Reading the interface of a minibinder against a haem-binding domain protein

The starting design is a helical minibinder of 64 residues, set against a short helix and neighbouring residues of a haem-binding domain-containing protein from Verrucomicrobiae.

Target sequence: MHLARLAILSAILMAGAGAHPHVEPPVEESKAERDALLTSKTLTLSEGLPHLAKEAAAFAREEKRRDTQTLADFKFYTPDVKPDPARDQRLRQILADPASLAMWTQKRCGGFHPDWSFNWRSGRKDIHALVCFGCKELMILSPEQQLRYNLTPAAFKKLQAELVPLRAKHPGKPAS

Starting binder sequence: QYEGLSDEEVEAIYQRNYGQLPEDLRSSETLQEMYRKFRSDPNPETKEVLLNFVIALLADYQSQ

From the binder's fourth helix, F53 lies against target L52, A56 and F59, while L57 and D60 meet target A56 and A57. The binder stretch from D24 to T30 reaches the target's charged R61, E63, K64 and K75. Every structure and effect on binding here comes from computation, not measurement. Each step makes swaps in the running best binder, and they carry forward only if it improves.

Step 1 is S40A, at a serine in the binder's third helix with no steady target contact. Predicted binding is essentially unchanged, so serine stays. Alanine finds no partner either, which probably explains the indifference.

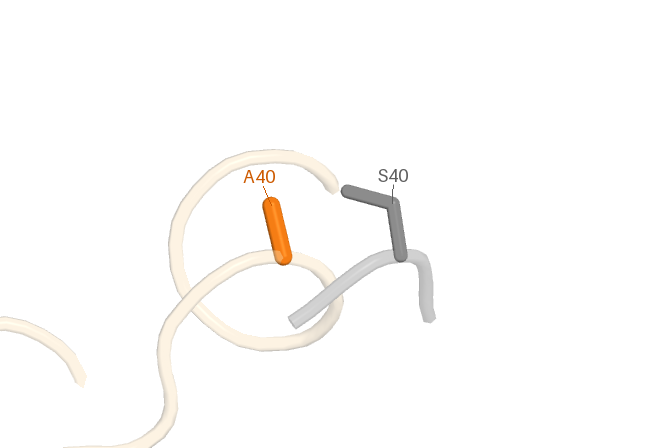
S40A, with the old side chain gray and the new one orange; target residues, otherwise blue, are too distant to draw. In every panel, a dashed line is a polar contact in that particular model; the text follows the consensus of the predictions, so the two can differ.

Step 2, T30D, replaces a threonine that rests on target F59 and hydrogen bonds to target E63 through both backbone and side chain. The swap is predicted to diminish binding and is dropped. The variant has no reliable placement; plausibly, aspartate repels E63 and lacks the methyl group that suits F59.

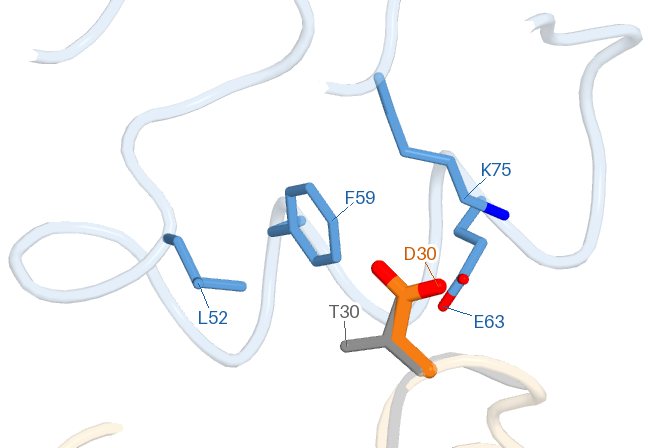
T30D laid onto the earlier pose, with target L52, F59, E63 and K75.

Step 3 tries T30F at the same contact with target F59 and E63. Predicted binding again diminishes, and threonine remains. The pose is uncertain, but the two swaps together suggest that this spot needs a small, neutral side chain able to donate a hydrogen bond.

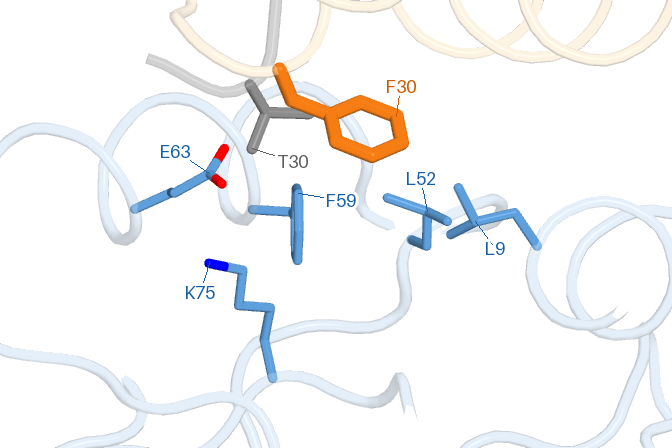
T30F with target L9, L52, F59, E63 and K75.

Step 4 combines L25T/E45H/F53Y. Binder L25 touches target A57 and R61, E45 has no regular partner, and F53 covers target L52, A56 and F59. The set is predicted to diminish binding and is discarded. No clear pose emerges. Shortening the leucine or adding a hydroxyl to the ring could spoil nonpolar packing, though no single swap can be blamed.

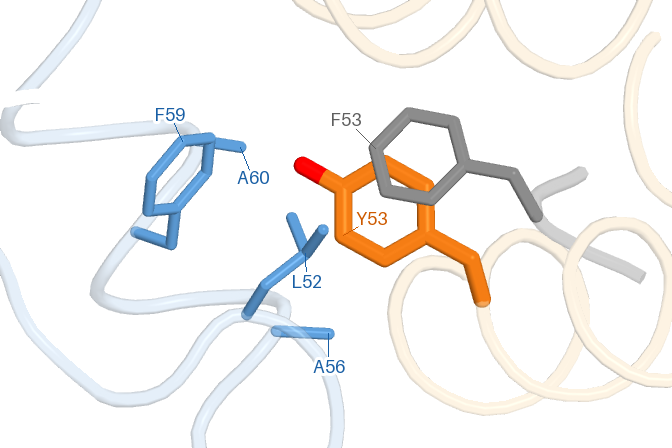
F53Y with target L52, A56, F59 and A60.

Step 5, P22S, changes a loop proline that just grazes target R61. Diminished binding is predicted, so proline stays. With the variant's position unresolved, one guess is that proline's rigidity helps position the binder's second helix, which follows it.

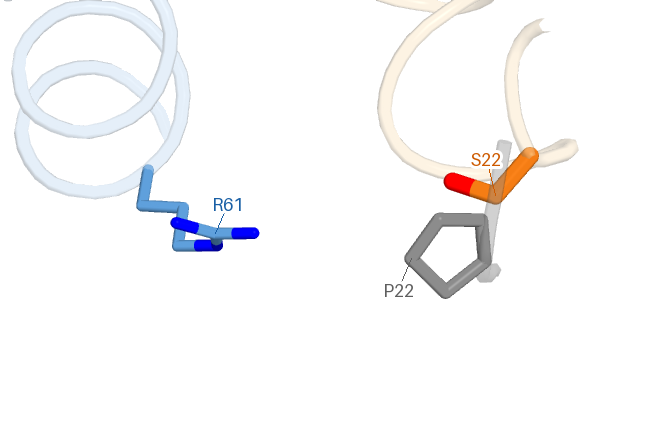
P22S beside target R61.

Step 6 makes S27T in the second helix, where serine hydrogen bonds to target K64. This is predicted to boost binding and becomes the running best. Threonine keeps the same bond and adds a methyl group, so the contacts alone do not explain the gain.

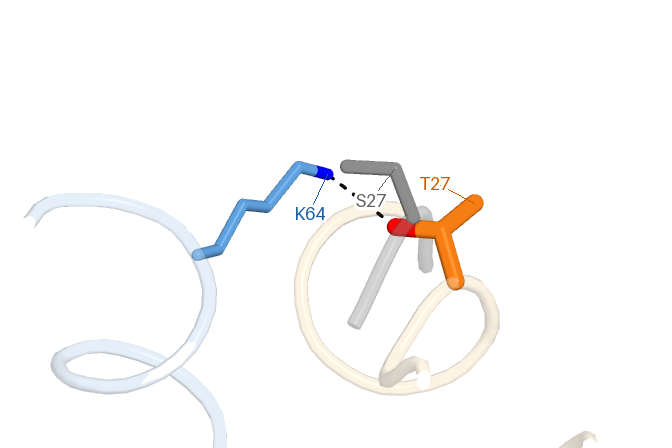
S27T beside target K64.

Step 7 is D60Y, at an aspartate that sits against target A57 and hydrogen bonds to its backbone. Predicted binding diminishes sharply, and the swap is rejected. The variant cannot be placed with confidence. A compact carboxylate suits exposed backbone amides near the start of a helix, and a bulky tyrosine probably cannot take over that role.

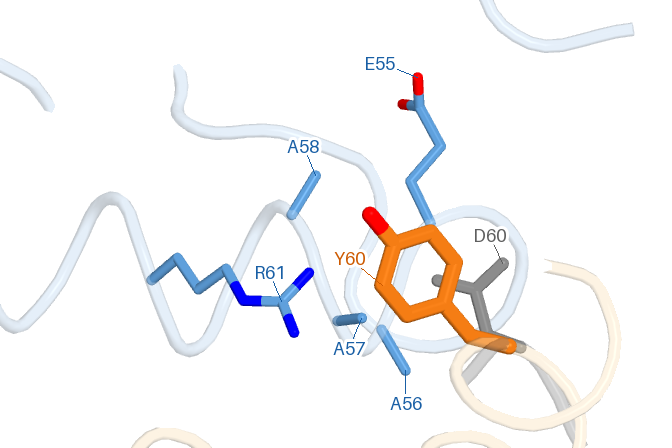
D60Y laid onto the earlier pose, with target E55, A56, A57, A58 and R61.

Step 8, N17T, alters a first-helix asparagine with no lasting target contact. A boost in binding is predicted, and T17 joins T27 in the running best. Threonine also stays off the target, but binder D60 gains a hydrogen bond to the backbone of target A56, suggesting an indirect effect on how the binder sits.

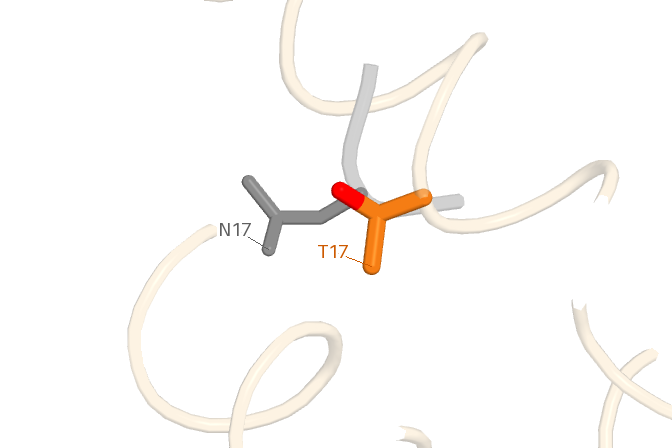
N17T, with no target residue near enough to draw.

Step 9 tries S28D, at a loop serine hydrogen bonded to target E63. It is predicted to diminish binding greatly and is not kept. There is no dependable pose, but trading a hydrogen bond donor for a negative charge beside a glutamate likely brings repulsion.

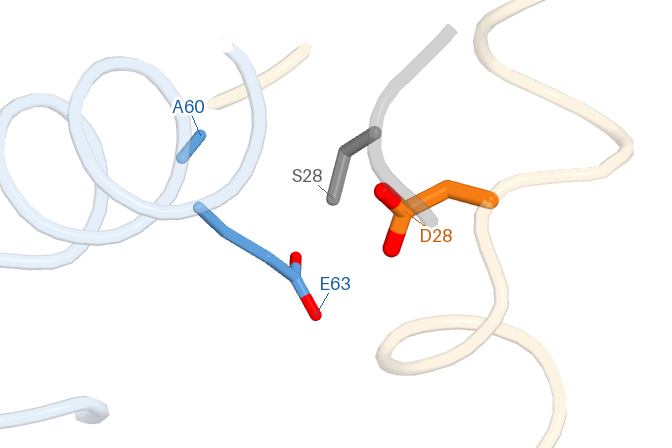
S28D with target A60 and E63.

Step 10 combines E29M/M34Q/A56G. Binder E29 forms a salt bridge with target K75 while lying against the like-charged target E63. Binder M34 brushes target R5 and L52, and binder A56 brushes target A53 and A56. Predicted binding falls steeply, so all three are discarded. No convincing complex results. The lost salt bridge, a more polar position 34 and a helix-loosening glycine could each contribute.

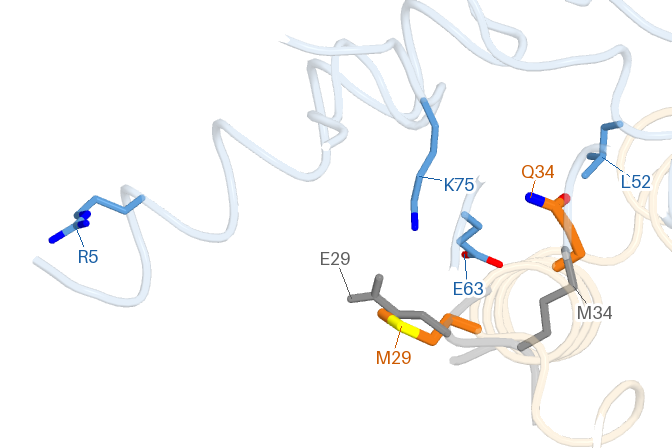
E29M and M34Q with target R5, L52, E63 and K75.

Step 11 makes M34T alone, at that light contact with target R5 and L52. The swap is predicted to diminish binding, and methionine stays. Threonine skims only L52; meanwhile binder L25 loses its packing against target R61, and binder D60 its bond to target A56. The long, nonpolar methionine may therefore support the fit of the wider interface.

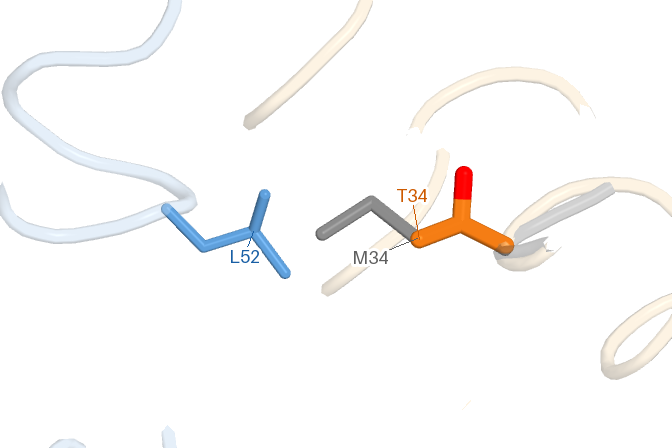
M34T near target L52, with the old binder laid onto the new pose.

Step 12, A59R, replaces a fourth-helix alanine that has no consistent target contact. It is predicted to boost binding strongly and enters the running best. Arginine hydrogen bonds to the backbone of target A53. Its length probably lets it reach a carbonyl at the edge of the site, adding an anchor next to binder D60.

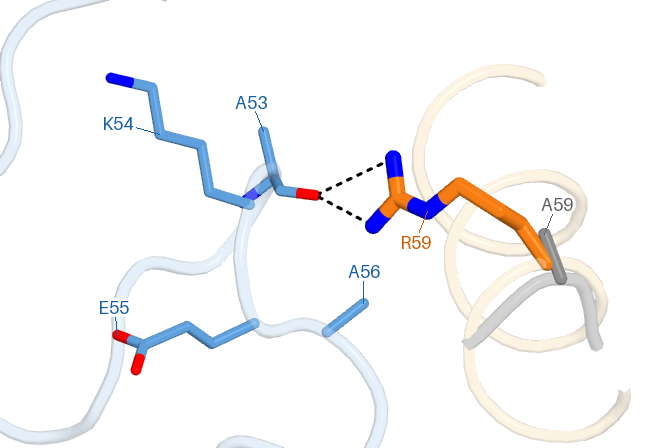
A59R with target A53, K54, E55 and A56.

Step 13 repeats S40A in this newer background, where the serine still lacks a target partner. Predicted binding holds level, and the running best stands. Alanine again makes no steady contact.

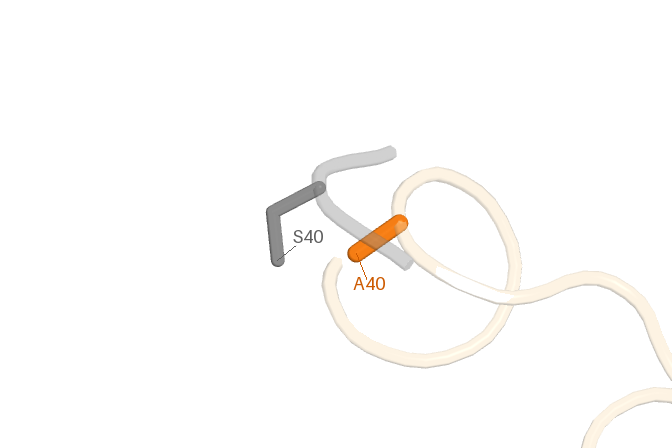
S40A, with no target residue within drawing range.

Step 14 is E45M, at a fourth-helix glutamate without a stable target contact. Binding is predicted to diminish greatly, and the swap is dropped. The variant has no trustworthy pose, and the contacts offer no explanation for so large a loss.

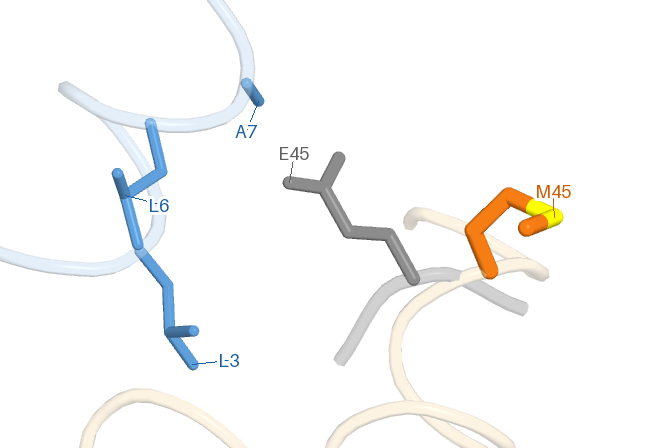
E45M laid onto the earlier pose, with target L3, L6 and A7.

Step 15 combines E33Q/K37H/L57W. Binder E33 and K37 make no persistent target contact, while L57 rests on target A56. The prediction is much diminished binding, and none is retained. The placement is unclear. Tryptophan may be too large for a close fit against alanine, but its effect cannot be separated from the other two.

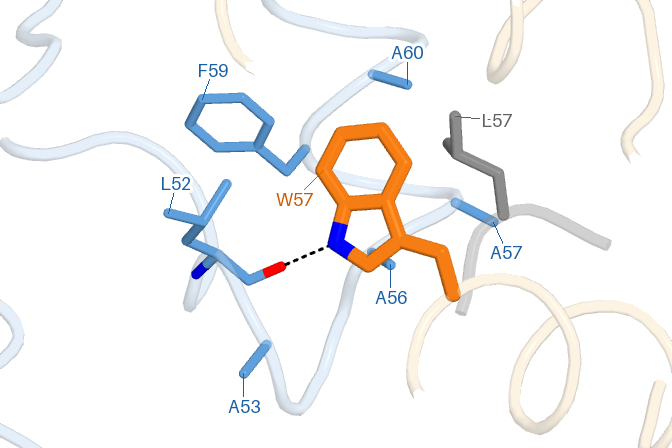
L57W with target L52, A53, A56, A57, F59 and A60.

Step 16, P44A, changes a proline early in the fourth helix that does not steadily engage the target. Predicted binding is about the same, so proline remains. Alanine adds no contact, and the ring's rigidity seems dispensable here.

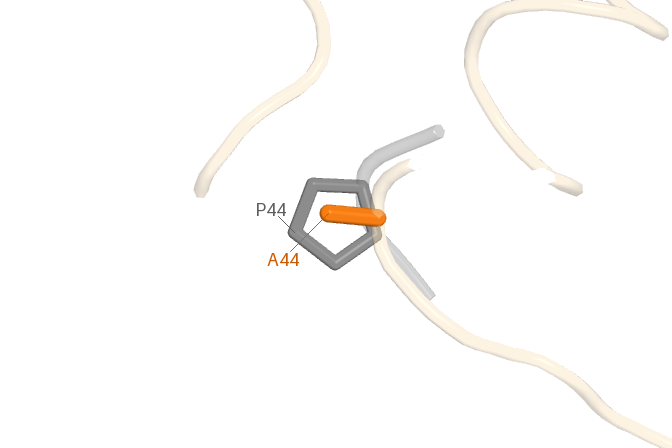
P44A, with no target residue close enough to show.

Step 17 combines S28A/E45Q/Q64E. Binder S28 hydrogen bonds to target E63, E45 has no fixed partner, and Q64 hydrogen bonds to target R61. Together they are predicted to boost binding, and all three carry forward. Binder A28 now nestles against target A60, Q45 remains unpaired, and E64 forms a salt bridge with target R61. The new packing and the charge pair are both plausible causes, though neither is isolated.

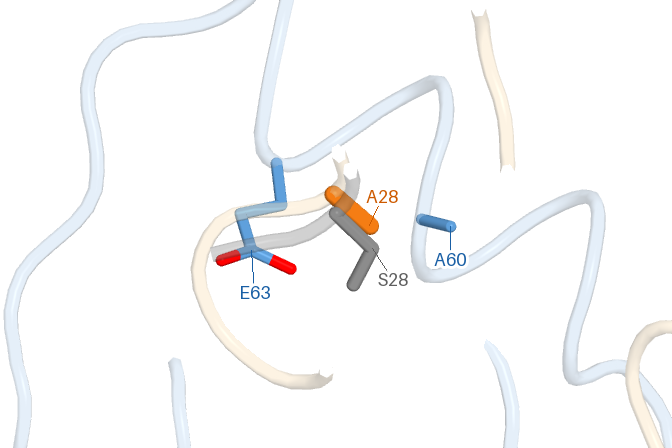
S28A with target A60 and E63.

Step 18 makes L57I, at the leucine lying on target A56. Predicted binding diminishes, and leucine is kept. Isoleucine touches both A56 and A57 of the target, so broader contact need not mean a better fit. Its branching near the backbone may suit this helical position less well.

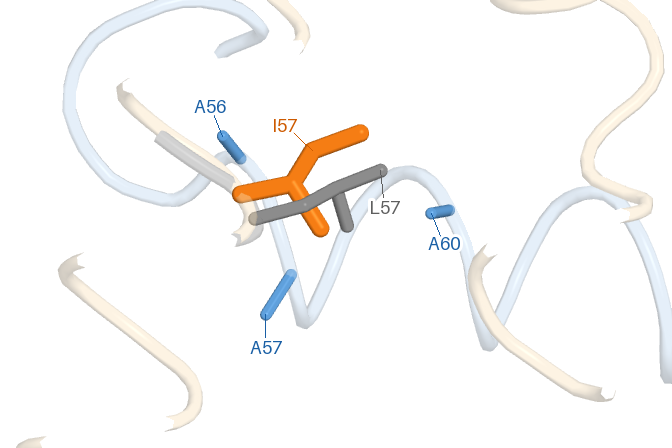
L57I with target A56, A57 and A60.

The overall best design is the one from step 17, carrying N17T/S27T/S28A/E45Q/A59R/Q64E. It is predicted to bind far better than the start, with a confidently modelled interface.

Final binder sequence: QYEGLSDEEVEAIYQRTYGQLPEDLRTAETLQEMYRKFRSDPNPQTKEVLLNFVIALLRDYQSE

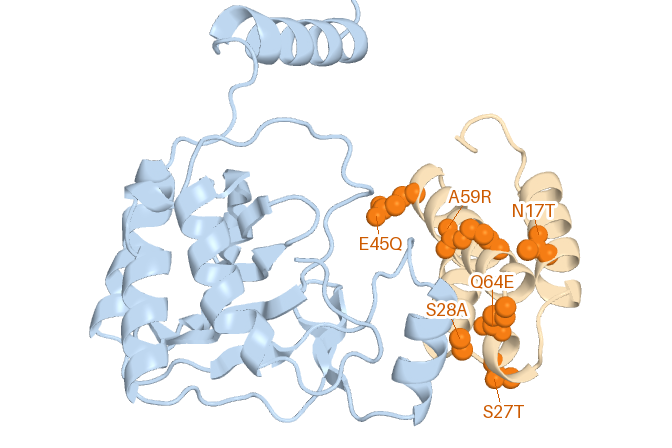
The final complex, with the target pale blue, the binder pale orange and side chains that differ from the start as orange spheres.

Against this target, the predictions favor close nonpolar packing on the alanine-rich helix. Binder F53 supplies an aromatic ring for target L52, A56 and F59, leucines at binder positions 25 and 57 cover target A57 and A56 respectively, and a small binder A28 meets target A60. They also favor bonds to the target backbone, from a long arginine at binder position 59 and a short aspartate at 60.

Around that patch, the favored design answers the target's charges. Acidic binder D24 and E64 pair with target R61, binder E29 pairs with target K75, and threonines at binder positions 27 and 30 hydrogen bond to target K64 and E63. Away from the main contacts, the predictions prefer binder T17, P22 and M34, and glutamate or glutamine at 45. What they discourage in the binder is a new acid at 28 or 30 beside target E63, an aromatic ring at 30 or 60, isoleucine at 57 and methionine at 45.